# Mutating a minibinder against an ABC transporter ATP-binding protein

This site posed a mixed chemical problem: exposed aromatic and aliphatic side chains lay among arginines, lysines and a few acids. A binder had to cover the greasy parts without burying unpaired charges. The target was an ABC transporter ATP-binding protein from Alphaproteobacteria, possibly just one domain of it. All structures and binding effects here were computed, so however believable, they remain unmeasured predictions.

Target sequence: MSAVATEWQLSGVSAGYADRIVLNDISFTLGQGQTMALIGHNGAGKSTLLKLLYGMLPPREGTITCRSRDLQGVPPVERMRYGISYMPEGRGVFPNITVEDNLKLGLAAFKLSQVERNARIERVVEPLPILREFFYRRAGLLSGGQQQMLSLARTLAANPKSLLLDEPSIGLAPKLFQDLLITIKDAQKILQFSIILVEQNVQTALRVADLALVLKAGRILYLGKPASIMDRTKLMELY

Starting binder: MKFSFISLDDFEDVQELFEYVIEYLKKTKLYEYFKEYILTADMILYIFIAAKIIAKQRGDESEESFEKIAKELLDEYKKQ

Each design was made from, and compared with, the best binder up to that point, called the parent.

## The surface around target Phe94

The first design carried Y46E, in the binder's third helix, where Tyr46 had rested against target Phe94, Leu105, Gly106 and Arg154. Predicted binding was reduced, and the mutation was dropped. Glu46 formed salt bridges with target Arg91 and Arg154 and still touched Phe94 and Leu105. Those ion pairs probably could not repay the cost of losing a ring and stripping water from a carboxylate.

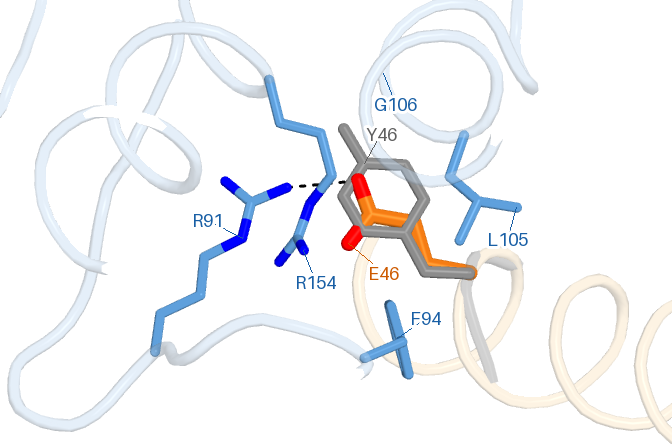
Y46E with target Arg91, Phe94, Leu105, Gly106 and Arg154, showing the old side chain in gray, the new one in orange and target residues in blue. Each close-up shows one of several predicted models, with close polar atoms joined by dashes; a bond that most other predictions lack is treated as absent in the text.

Y77Q, in the fourth helix, replaced a tyrosine that only grazed target Pro88. Predicted binding was essentially unchanged, so the parent stayed. Gln77 met target Gly92 and Phe94 and hydrogen-bonded to the Val93 backbone, perhaps merely replacing a bond to water.

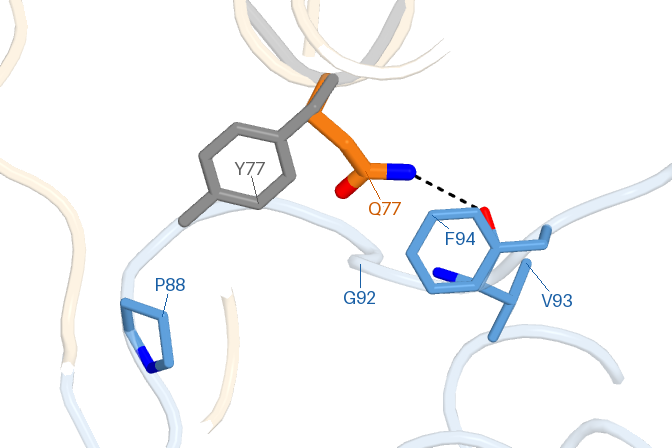
Y77Q with target Pro88, Gly92, Val93 and Phe94.

## The first helix and the central patch

F18R removed a first-helix ring that leaned on target Val77. Predicted affinity was far lower, and the design was discarded. No reliable pose emerged, leaving no contacts to read, although a charged group is generally a poor partner for valine.

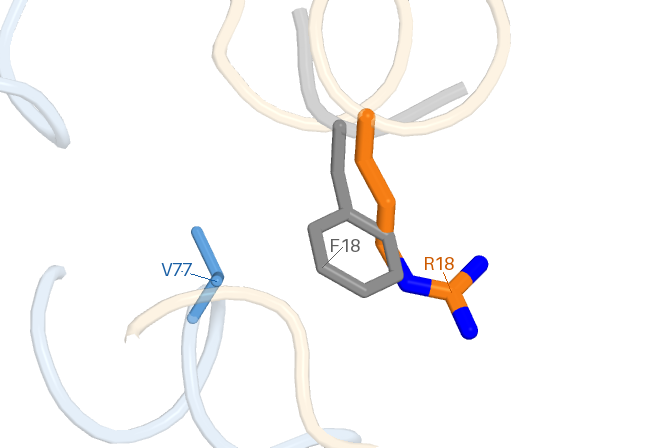
F18R with target Val77.

Next came Q15F with L73A. Binder Gln15, in the first helix, had brushed target Pro75, Val77 and Glu78, while Leu73, in the fourth, lay against target Phe94. Predicted binding improved, and this design became the parent. Phe15 settled onto Val77 and Glu78, and Ala73 still reached Phe94. Binder Tyr77 now touched Phe94 too, and the Phe11 backbone hydrogen-bonded to target Lys111. The new ring may have covered more surface, or the alanine may have made room, but neither mutation was tested alone.

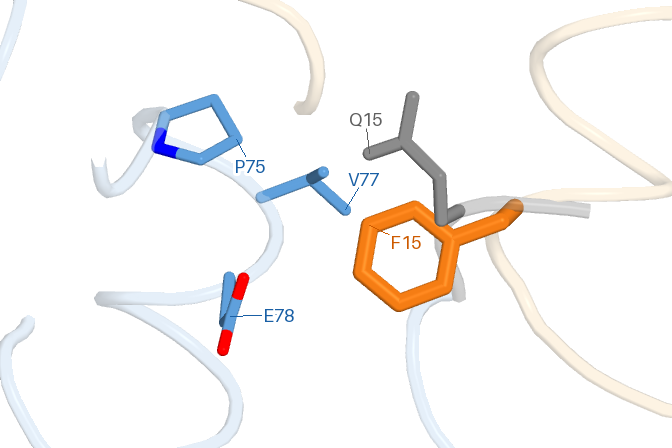
Q15F with target Pro75, Val77 and Glu78.

D13Q was paired with Y46F. Binder Asp13, in a loop, had marginal contact with target Arg81, and Tyr46 sat on target Phe94, Leu105, Gly106 and Arg154. Predicted binding was sharply reduced, so neither was kept. The complex could not be modelled with confidence. Losing the charge, the hydroxyl or both might have been responsible.

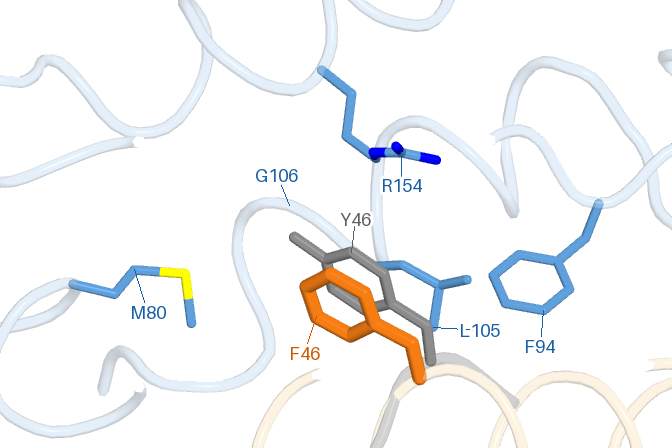
Y46F with target Met80, Phe94, Leu105, Gly106 and Arg154.

## The third helix and the loop before it

M43E changed a third-helix methionine lying against target Tyr86 and Pro88. The design had higher predicted affinity and took over as parent. Glu43 retained the Pro88 contact and formed a salt bridge with target Arg91, while the backbones of binder Ile38 and Ala41 gained hydrogen bonds to target Arg91 and Tyr54, respectively. Glutamate probably fitted because its methylenes could pack while its tip paired with arginine.

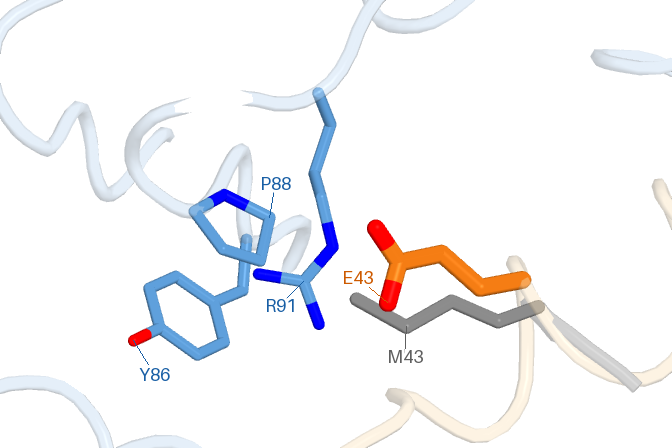
M43E with target Tyr86, Pro88 and Arg91.

D42N neutralized the neighboring aspartate, which touched target Met80. Predicted binding stayed about the same, and the parent was retained. Asn42 also touched Met80, suggesting that this contact did not need a charge.

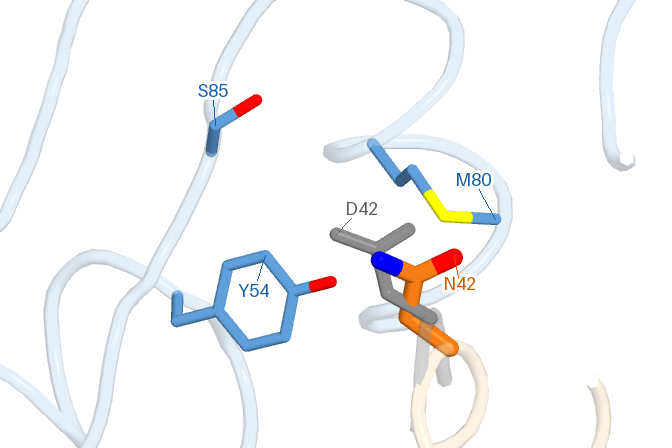
D42N with target Tyr54, Met80 and Ser85.

I38E altered a loop isoleucine that contacted target Lys51 and Met56 and hydrogen-bonded through its backbone to target Arg91. Predicted binding was improved, making this the new parent. Glu38 kept the backbone bond and formed a salt bridge with Lys51, and binder Gln80 gained a hydrogen bond to the target's Val93 backbone. An acid plausibly complemented the lysine better than a hydrocarbon had.

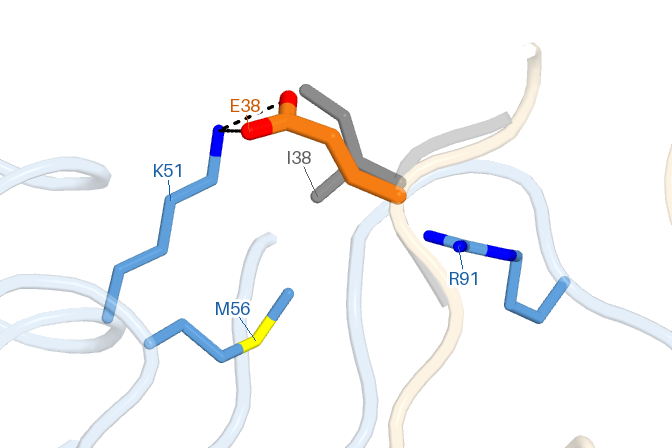
I38E with target Lys51, Met56 and Arg91.

## Around target Leu105, Val77 and Met80

Y46E was tried on this parent, whose Tyr46 contacted target Phe94, Leu105 and Arg154. Predicted affinity came out lower, and tyrosine stayed. The salt bridges to target Arg91 and Arg154 reappeared, but binder Glu38 and Ala41 lost their backbone hydrogen bonds, hinting that the swap also disturbed nearby contacts.

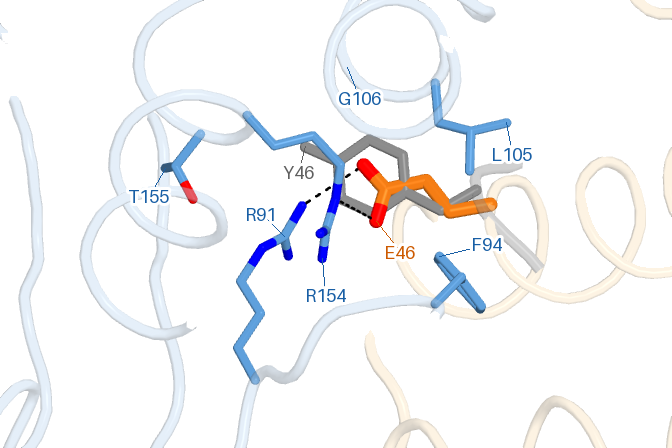
Y46E with target Arg91, Phe94, Leu105, Gly106, Arg154 and Thr155.

F18R also returned, again replacing the ring on target Val77. This reduced predicted binding, though less severely than before, and was not adopted. Arg18 scarcely reached the valine, so lost hydrophobic contact was a likely cause.

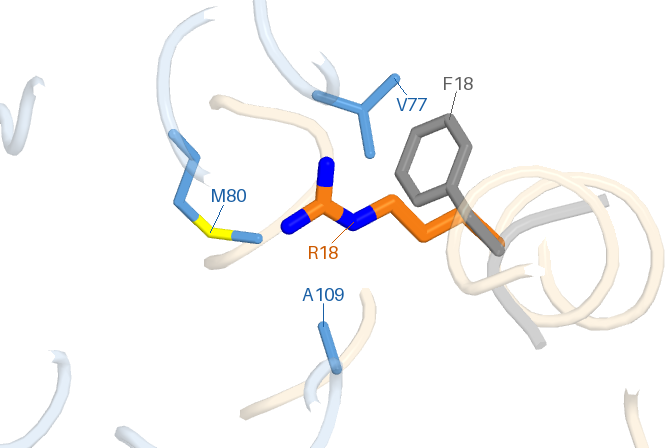
F18R with target Val77, Met80 and Ala109.

T40S was combined with Y46E. Binder Thr40, in the loop, had touched target Tyr54, Tyr86 and Pro88, and Tyr46 had covered target Phe94, Leu105 and Arg154. With predicted affinity lower, the parent stood. Ser40 contacted target Tyr54 and Met56, and Glu46 made the same salt bridges as before. Since Y46E was unfavorable alone, the serine's contribution remained unclear.

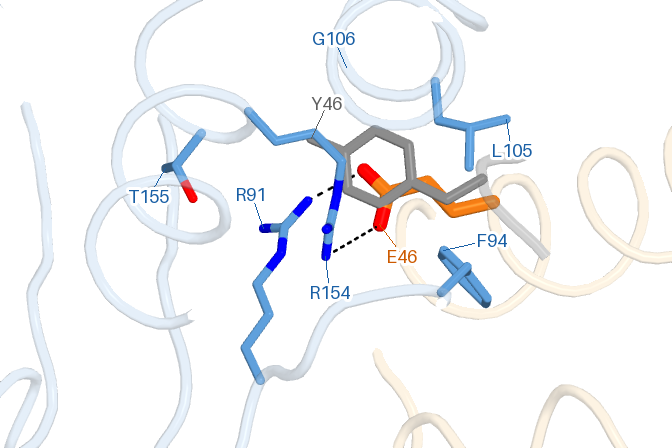
Y46E with target Arg91, Phe94, Leu105, Gly106, Arg154 and Thr155.

D42N was repeated on the current parent, where Asp42 still lay against target Met80. It left predicted binding roughly unchanged and was not carried forward. Asn42 preserved that contact, and although binder Ala41 lost its hydrogen bond to target Tyr54, the rearrangement apparently cost little.

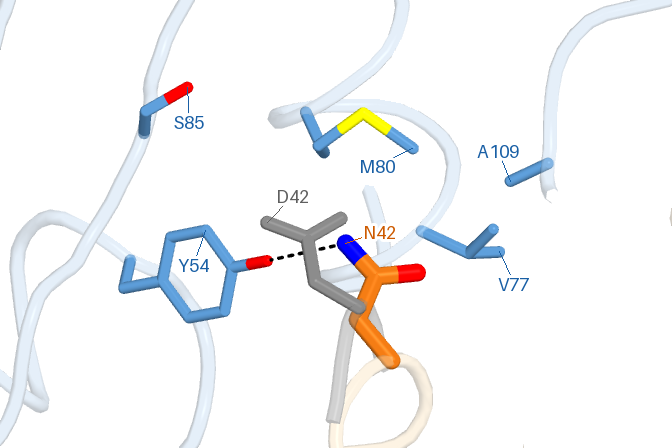
D42N with target Tyr54, Val77, Met80, Ser85 and Ala109.

F18R and D42N were then made together, changing residues that rested on target Val77 and Met80, respectively. Predicted binding was reduced, and the pair was set aside. Arg18 found no lasting partner, and Asn42 only skimmed target Tyr54, Met80 and Ala109. Salt bridges appeared from binder Asp9 to target Arg117 and binder Asp13 to target Arg81. Judging by the single mutants, F18R was the likelier cause of the loss.

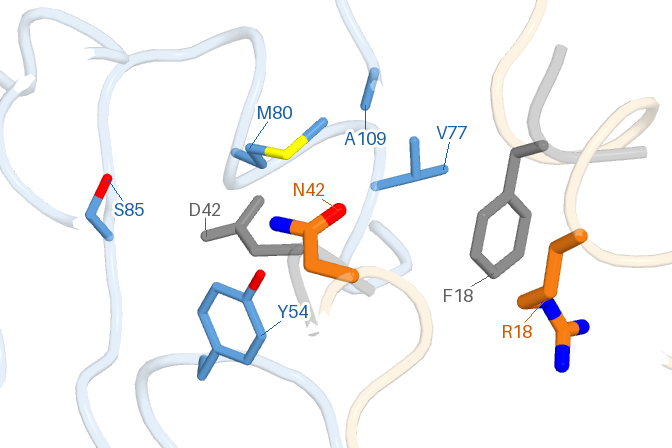
D42N and F18R with target Tyr54, Val77, Met80, Ser85 and Ala109.

## The rim and the hydrophobic patches

Another design joined Y46E with Q57R. Binder Tyr46 had lain on target Phe94, Leu105 and Arg154, while Gln57, farther along the helix, lightly touched target Asn96 and Ile97. Predicted affinity was lower, so both were rejected. Arg57 paired with target Asp101, and Glu46 with target Arg91 and Arg154. Any benefit from Arg57 apparently failed to offset the tyrosine replacement.

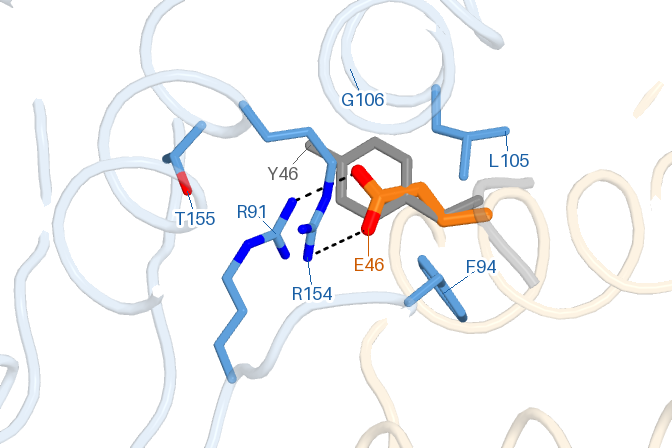
Y46E with target Arg91, Phe94, Leu105, Gly106, Arg154 and Thr155.

L8F was tested with F18R. Binder Leu8, in a loop, had glanced off target Ala108, Phe110, Lys111 and Arg117, and Phe18 had rested on target Val77. The combination reduced predicted binding and was not kept. Neither new side chain held a steady contact, and binder Phe11, Val14 and Phe15 each lost an interaction. This suggested a loosened first helix, though L8F was never isolated.

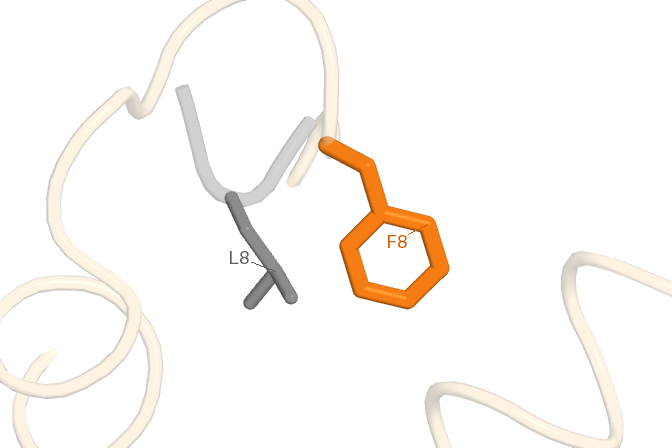
L8F, with the old binder laid onto the new pose and no target residue near enough to draw.

## What this target wants

The best design carried Q15F, I38E, M43E and L73A. Its interface was modelled with confidence, and its predicted affinity was far higher than that of the starting binder.

Final binder: MKFSFISLDDFEDVFELFEYVIEYLKKTKLYEYFKEYELTADEILYIFIAAKIIAKQRGDESEESFEKIAKEALDEYKKQ

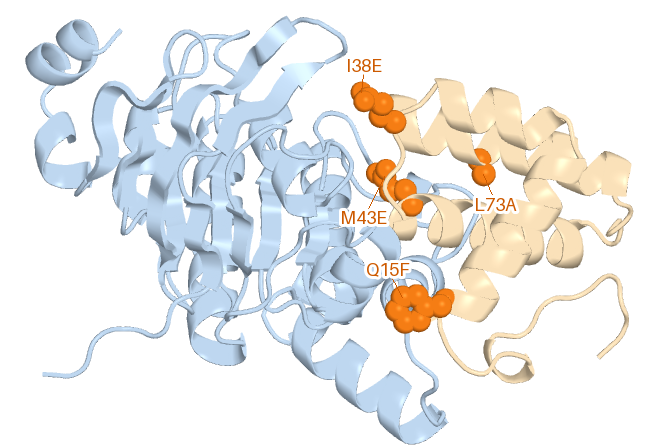
The whole final complex, with the target in pale blue, the binder in pale orange and side chains that differ from the start as orange spheres.

The predictions favored a hydrophobic center with well-placed acids beside it. Binder Tyr46 covered target Phe94 and Leu105, supported by Ile47, Ile49 and Ala50, while binder Ile53 and Ile54 met target Ile97, although these supporting positions went untested. Binder Phe18 and Phe15 covered target Val77, with Phe15 favored only as a pair with Ala73. Glutamates were preferred at binder positions 38 and 43, facing target Lys51 and Arg91. Position 42 tolerated aspartate or asparagine, and position 77 tolerated glutamine in the starting binder.

The predictions argued against combining D13Q with Y46F and, most consistently, against replacing Tyr46 with glutamate or Phe18 with arginine. At position 46, even new salt bridges did not make up for the missing tyrosine.